Q: The target is single-stranded DNA-binding protein from Corynebacterium: MIPFQHFTGRLVADPELRFTPSGKPVANFRIANSDSKKNDRGEWERKAQVFLSCTVWDDAEAVSNALHKGSEVVVEGKLVTREWDDKEGNKRSSMEVQVRHVFERIRDTQQQGTQGFGQQQAPQSSWSGGSVADSNEAPPF

The starting design is a 75-residue minibinder: GDDDFDDLDEFAALMIQFEAELNLLRAGDPDPIPRAERLLERMKEAAEKAGYEDIYEEYEDMFENLKEEVLEQLS

Backbone model:
Amino acid sequence: MIPFQHFTGRLVADPELRFTPSGKPVANFRIANSDSKKNDRGEWERKAQVFLSCTVWDDAEAVSNALHKGSEVVVEGKLVTREWDDKEGNKRSSMEVQVRHVFERIRDTQQQGTQGFGQQQAPQSSWSGGSVADSNEAPPF
Amino acid sequence: GDDDFDDLDEFAALMIQFEAELNLLRAGDPDPIPRAERLLERMKEAAEKAGYEDIYEEYEDMFENLKEEVLEQLS
Repeated sequence: MIPFQHFTGRLVADPELRFTPSGKPVANFRIANSDSKKNDRGEWERKAQVFLSCTVWDDAEAVSNALHKGSEVVVEGKLVTREWDDKEGNKRSSMEVQVRHVFERIRDTQQQGTQGFGQQQAPQSSWSGGSVADSNEAPPF
Repeated sequence: GDDDFDDLDEFAALMIQFEAELNLLRAGDPDPIPRAERLLERMKEAAEKAGYEDIYEEYEDMFENLKEEVLEQLS
């Protein structure tokens, strides 16, 4: 039995809501997170990153309405691998989170005056998709 | 710079849209196929601008495999 786990991050774009032919809602989003450290040249370098596709069936409309690009969340769900064969017969795989619950960080927006102050200033480097690809750039958040 | 953020944001948004369509396909619904194909065309261009062509190719392969499976079930 795959255990439920918790994944912390920020939405990289607004969730996308769809309806099956039977009318059942489903929503998708992605969360990103990273750890960074300085390299030998004193430059900030991404040490590790999280870039996870999340699918929610239960409460999909509520999740899609409540969350947006930049929302800070903890996602409770099952991390699963999907596999397929490519055109050459090689096995390929990707990971996703099958969401049970999503918890959004509640912030006092009145006190700060600007949400995500550090995110808009890009305190480190630009985001890149290096979690699954050959990019060197930092995440956009 | 800021241009790098814009290119990544566009590709990420398309990925999420595409993944939403794939979930419908995995549920056995063939209706998303044309929409997913159009998203792949957009993703190819966005991936080239952002430098993520390898990710795009993985998504293309995954979709073609799933599309073939869904269409076979309808015959």

What is the site like?

A: It is mostly strands, where the target mixes charged side chains such as Glu16, Arg18 and Arg30 with polar Asn28 and aromatic Phe51 and Trp84. The starting design, our first reference, has no reliable placement on the target. Every structure and binding outcome here is computed, not measured.

Q: Is the variant changing the binder's aspartate 4 to histidine predicted to be a poorer binder than the reference?

A: No, an equivalent one, so the reference stays. His4, in helix 1, finds no lasting partner on the target.

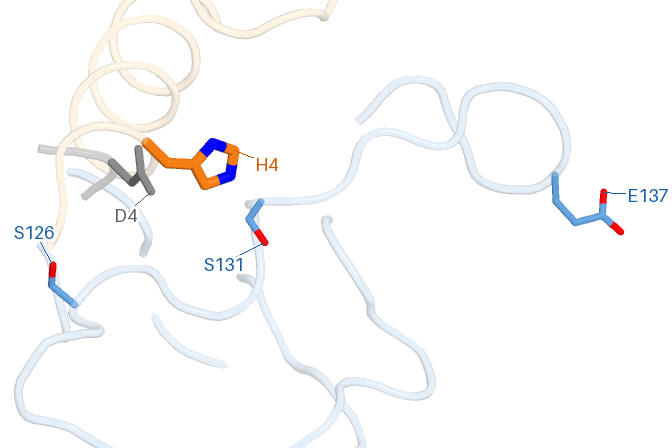
Aspartate 4 to histidine with target Ser126, Ser131 and Glu137; close-ups show the old side chain in gray, the new in orange and target residues in blue. Dashes in these pictures mark polar contacts in a single prediction; a bond that most other predictions lack is treated as absent in the text.

Q: What's the likely effect of aspartate 61 to serine?

A: Likely a gain in binding, and this becomes the reference. The binder now has a defined pose, with Ser61 in helix 3 resting against the target's Trp84 and hydrogen bonding to it. A small, neutral hydroxyl plausibly suits that ring better than a carboxylate does.

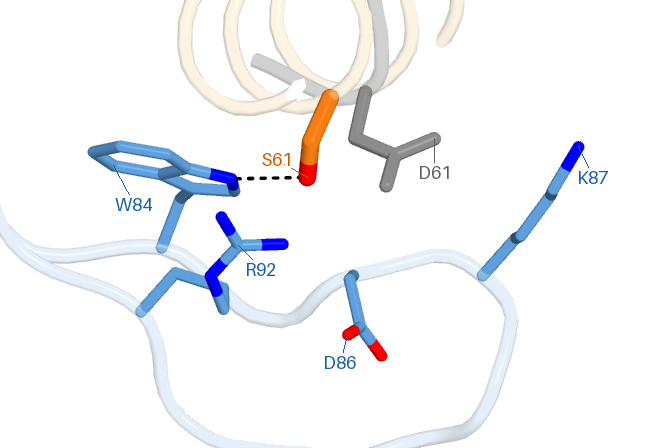
Aspartate 61 to serine, with target Trp84, Asp86, Lys87 and Arg92.

Q: True or false: the alanine 20 to histidine variant is expected to bind less tightly than the reference.

A: True, far less tightly. Ala20 in helix 1 sits against the target's Arg18, and with histidine no dependable pose emerges. The ring may need more room than this spot offers, so alanine stays.

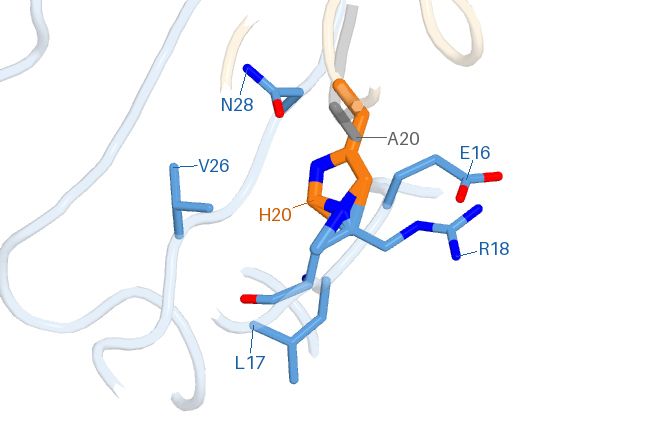
Alanine 20 to histidine, with target Glu16, Arg18, Val26 and Asn28.

Q: What's your verdict on methionine 15 to valine plus glutamate 19 to glutamine: a help, a hindrance, or neither?

A: A large predicted hindrance, and both are dropped. In the reference's helix 1, Met15 lies against the target's Arg30 and Phe51, while Glu19 forms a salt bridge with Arg30 and a hydrogen bond to Ser53. The variant's placement is uncertain. Valine has less reach and glutamine has no charge, so either or both could be responsible.

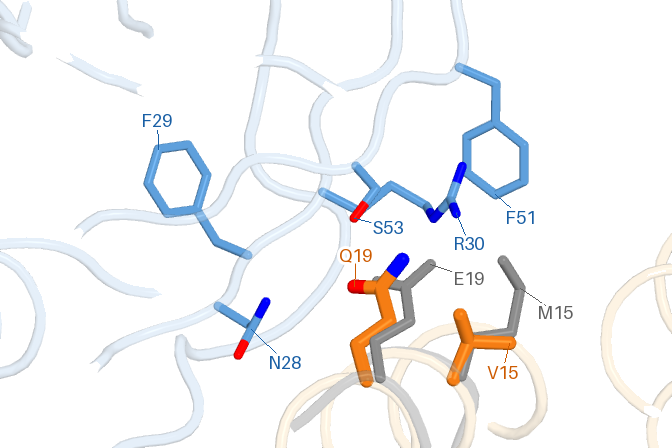
Methionine 15 to valine and glutamate 19 to glutamine, laid onto the earlier pose, with target Arg30, Phe51 and Ser53.

Q: Would serine 61 to glutamate leave the design binding any differently from the reference?

A: Yes, more weakly in the prediction, so serine stays. The defined pose, with its hydrogen bond to the target's Trp84, is lost. Both acidic residues fare worse than serine, suggesting that negative charge is unwelcome here.

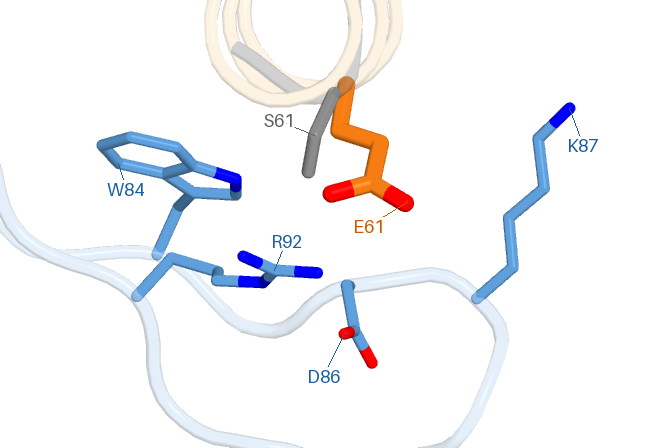
Serine 61 to glutamate, with target Trp84, Asp86, Lys87 and Arg92.

Q: Hypothetically, would glutamine 17 to tyrosine make binding worse or better?

A: Far worse, as modelled. Gln17 in helix 1 leans on the target's Glu16, whereas the tyrosine variant has no clear position on the target. A rigid ring may fit poorly where a flexible amide lies comfortably. Glutamine is kept.

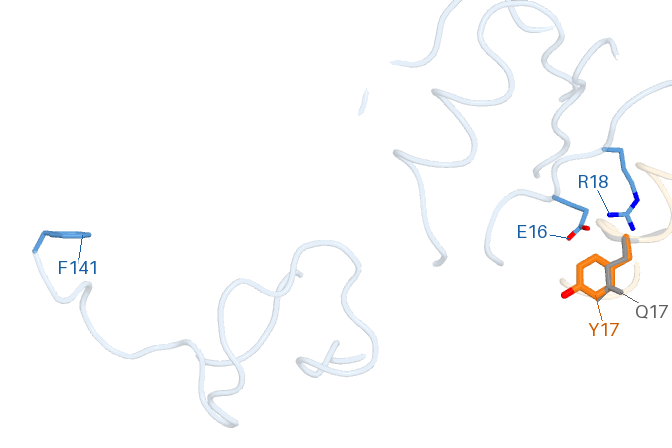
Glutamine 17 to tyrosine, with target Glu16, Arg18 and Phe141.

Q: Is the variant with leucine 24 to phenylalanine and asparagine 65 to glutamine a poorer binder than the reference?

A: Yes, it is predicted to be much poorer, and neither change is kept. Leu24 in helix 1 meets the target's Arg18 and Thr20, and Asn65 in helix 3 meets Trp84. The variant cannot be placed reliably. Both replacements are larger and might crowd the interface, but their effects cannot be separated.

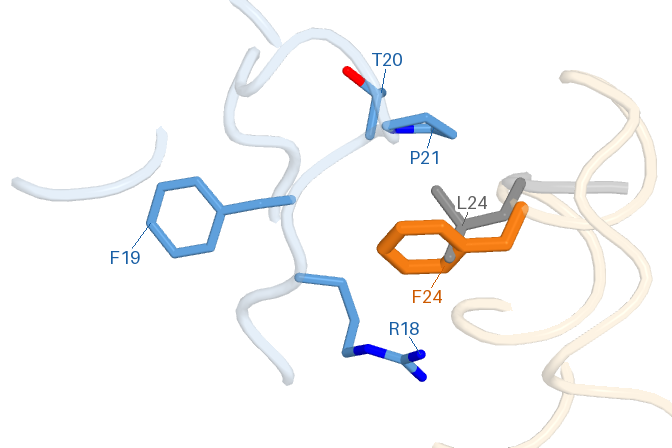
Leucine 24 to phenylalanine, with target Arg18, Phe19, Thr20 and Pro21.

Q: What's the likely effect of glutamate 19 to leucine?

A: Likely a large loss in binding, so glutamate stays. Leucine can form neither the salt bridge to the target's Arg30 nor the hydrogen bond to Ser53, and no convincing pose remains. Since this change comes alone, it points to position 19 as a polar anchor.

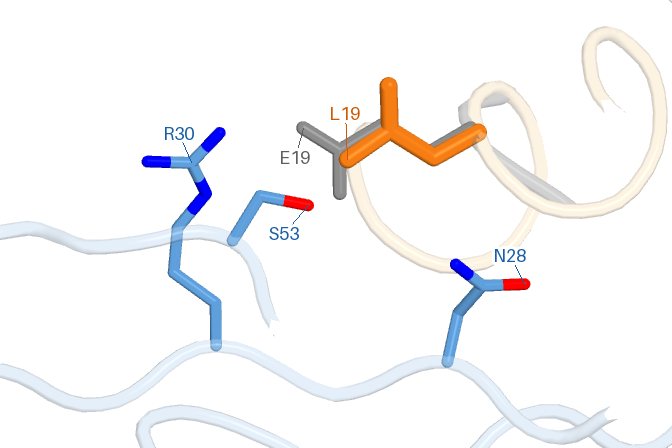
Glutamate 19 to leucine, laid onto the earlier pose, with target Asn28, Arg30 and Ser53.

Q: True or false: the variant with aspartate 4 to alanine and phenylalanine 5 to arginine binds less tightly than the reference.

A: False; it is predicted to bind more tightly and becomes the reference. Neither of these helix 1 positions holds a steady contact beforehand. Afterward Ala4 still has none, and Arg5 only grazes the target's Pro140. Elsewhere, the binder's Glu21 now lies against the target's Arg18, and the binder's Asn23 hydrogen bonds to Thr55. The changed residues' own contacts don't explain the gain, and neither can take sole credit.

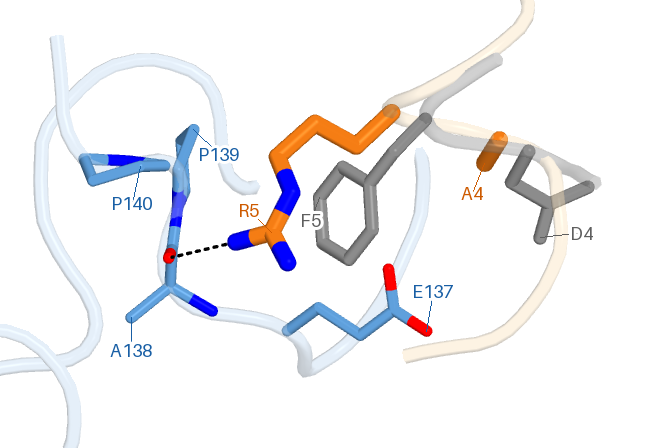
Aspartate 4 to alanine and phenylalanine 5 to arginine, the old binder laid onto the new pose, with target Glu137 through Pro140.

Q: And serine 61 to tryptophan: a help, a hindrance, or neither?

A: A hindrance, by prediction, and serine stays. Ser61 both nestles against and hydrogen bonds to the target's Trp84, while Trp61 merely brushes Trp84 and Lys87. Together with the acidic residues, this suggests that the position needs something small as well as uncharged.

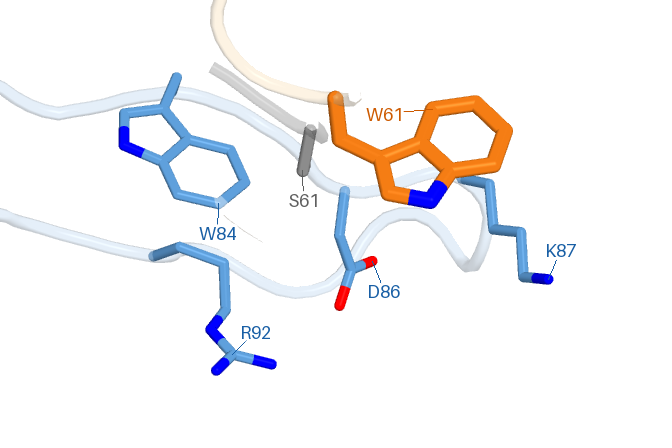
Serine 61 to tryptophan, with target Trp84, Asp86, Lys87 and Arg92.

Q: Would glycine 1 to serine leave the design binding any differently?

A: No, essentially no differently in the model, so the reference stands. Neither residue keeps hold of the target from this terminal loop. The binder's Glu58 picks up contact with the target's Trp84, without evident benefit.

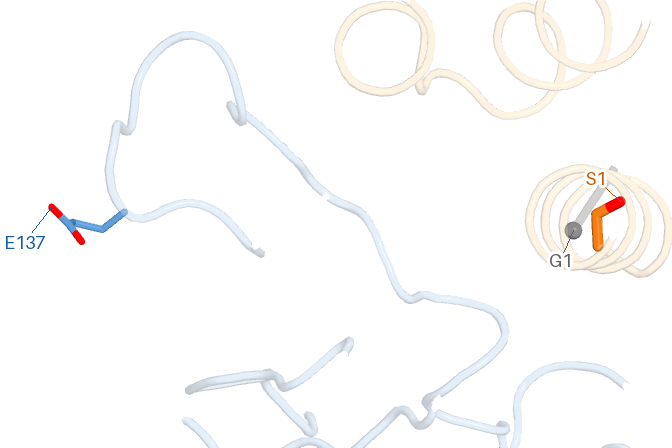
Glycine 1 to serine, with target Glu137.

Q: Hypothetically, would isoleucine 16 to threonine make binding worse or better?

A: Better, as predicted, and this is the new reference. Ile16 in helix 1 touches the target's Ala13, Glu16, Asn28 and Arg30, while Thr16 keeps only Glu16. A smaller, polar side chain may suit these largely polar neighbors better than a hydrophobic one, even though it touches less.

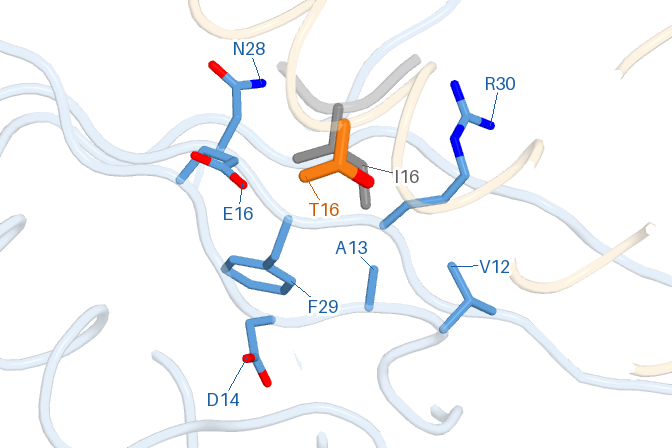
Isoleucine 16 to threonine, with target Ala13, Glu16, Asn28 and Arg30.

Q: Is the isoleucine 55 to threonine variant a poorer binder than the reference?

A: No, it is computed to be equivalent, and isoleucine stays. Ile55 in helix 3 rests on the target's Phe51, whereas Thr55 makes no persistent contact. The salt bridge from the binder's Glu58 to the target's Arg92 also disappears, so both interactions seem dispensable.

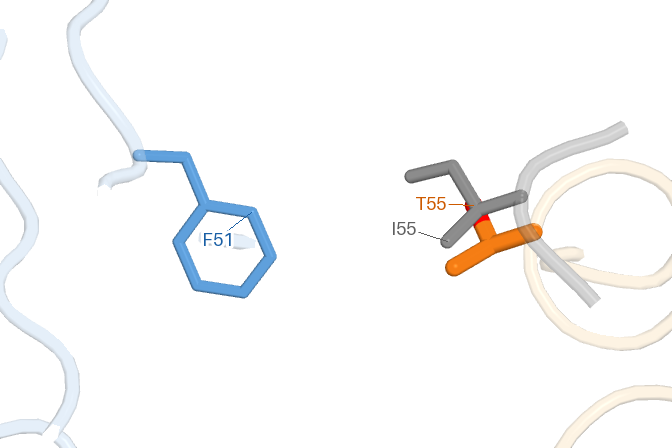
Isoleucine 55 to threonine, with target Phe51.

Q: What's the likely effect of glutamate 19 to aspartate?

A: Likely a loss in binding, so glutamate is kept. Asp19 preserves the salt bridge to the target's Arg30 and the hydrogen bond to Ser53, and both it and the binder's Ala20 gain contact with Asn28. Those contacts don't account for the loss. Perhaps the shorter side chain reaches the same partners with poorer geometry.

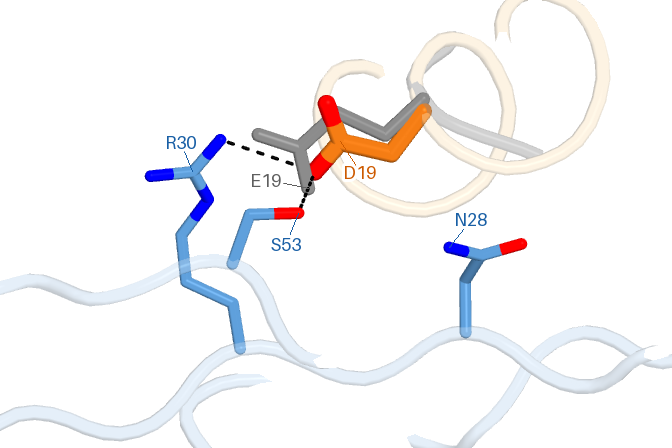
Glutamate 19 to aspartate, with target Asn28, Arg30 and Ser53.

Q: True or false: the asparagine 23 to threonine variant binds less tightly than the reference.

A: False; it is expected to bind more tightly, and it becomes the reference. Asn23 in helix 1 only skims the target's Val26, Asn28 and Thr55. Thr23 settles against Val26 and Trp57 and hydrogen bonds to Asn28, which the binder's Ala20 now touches too. Threonine probably suits this mixed patch by offering a methyl to the nonpolar side chains and a hydroxyl to the amide.

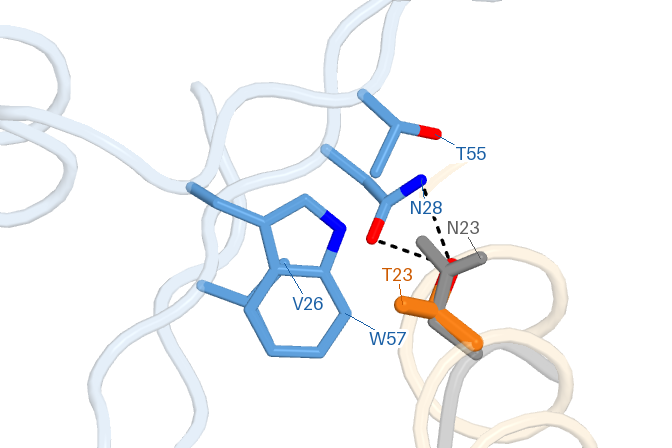
Asparagine 23 to threonine, with target Val26, Asn28, Thr55 and Trp57.

Q: What's your verdict on asparagine 65 to serine: a help, a hindrance, or neither?

A: Neither, really, in the prediction, so asparagine stays. Ser65 keeps the contact with the target's Trp84 but lacks Asn65's hydrogen bond to the backbone of Asp85. A new salt bridge from the binder's Glu57 to the target's Arg92 may compensate, or that hydrogen bond may matter little.

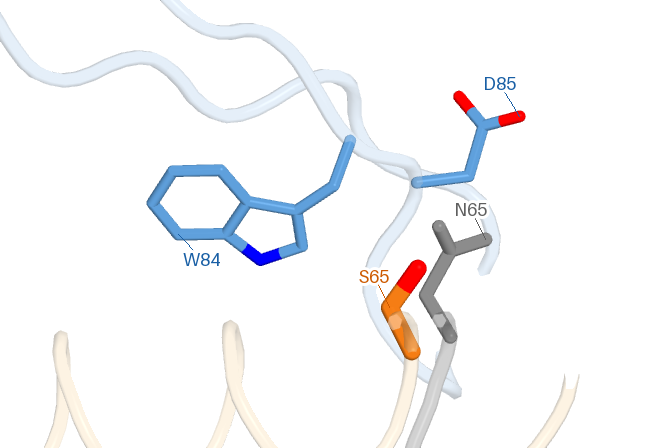
Asparagine 65 to serine, with target Trp84 and Asp85.

Q: Which design is best overall?

A: The one carrying aspartate 4 to alanine, phenylalanine 5 to arginine, isoleucine 16 to threonine, asparagine 23 to threonine and aspartate 61 to serine: GDDARDDLDEFAALMTQFEAELTLLRAGDPDPIPRAERLLERMKEAAEKAGYEDIYEEYESMFENLKEEVLEQLS

It is predicted to bind far better than the starting design, with a confidently modelled interface.

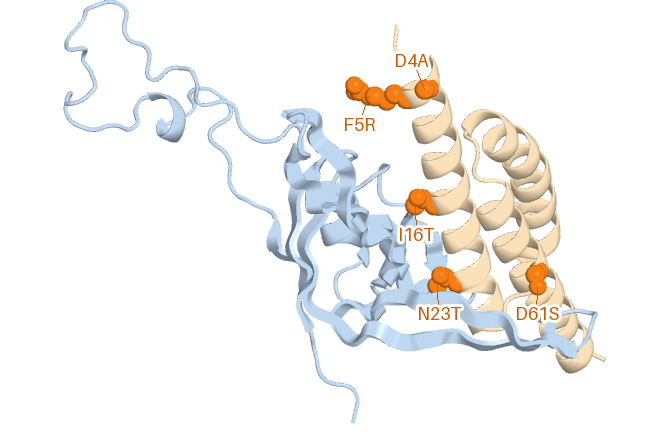
The whole final complex, with the target pale blue, the binder pale orange and side chains that differ from the start as orange spheres.

Q: What does this target want from a binder?

A: The predictions favor an interface carried by helices 1 and 3. On helix 1, they favor glutamate at 19, apparently for both charge and reach, facing the target's Arg30 and Ser53. Threonine is preferred at 16, beside the target's Glu16, and at 23, among its Val26, Asn28 and Trp57. A small Ala20 fits against the target's Arg18 and Asn28, and a flexible Gln17 against its Glu16. The binder's Met15 and Leu24 add packing, and its Asp9 and Glu21 form salt bridges with the target's Lys69 and Arg18, though no variant isolates their contributions.

On helix 3, the predictions favor a small, neutral hydrogen bonding residue at 61, with Glu58, Met62 and Asn65 joining it around the target's Trp84. Serine is tolerated at 65, and threonine at 55.

They disfavor bulky rings at binder positions 17, 20 and 61, an acidic residue at 61, and a hydrophobic or shortened side chain at 19. At this site, matching size and polarity appears to matter more than adding contacts.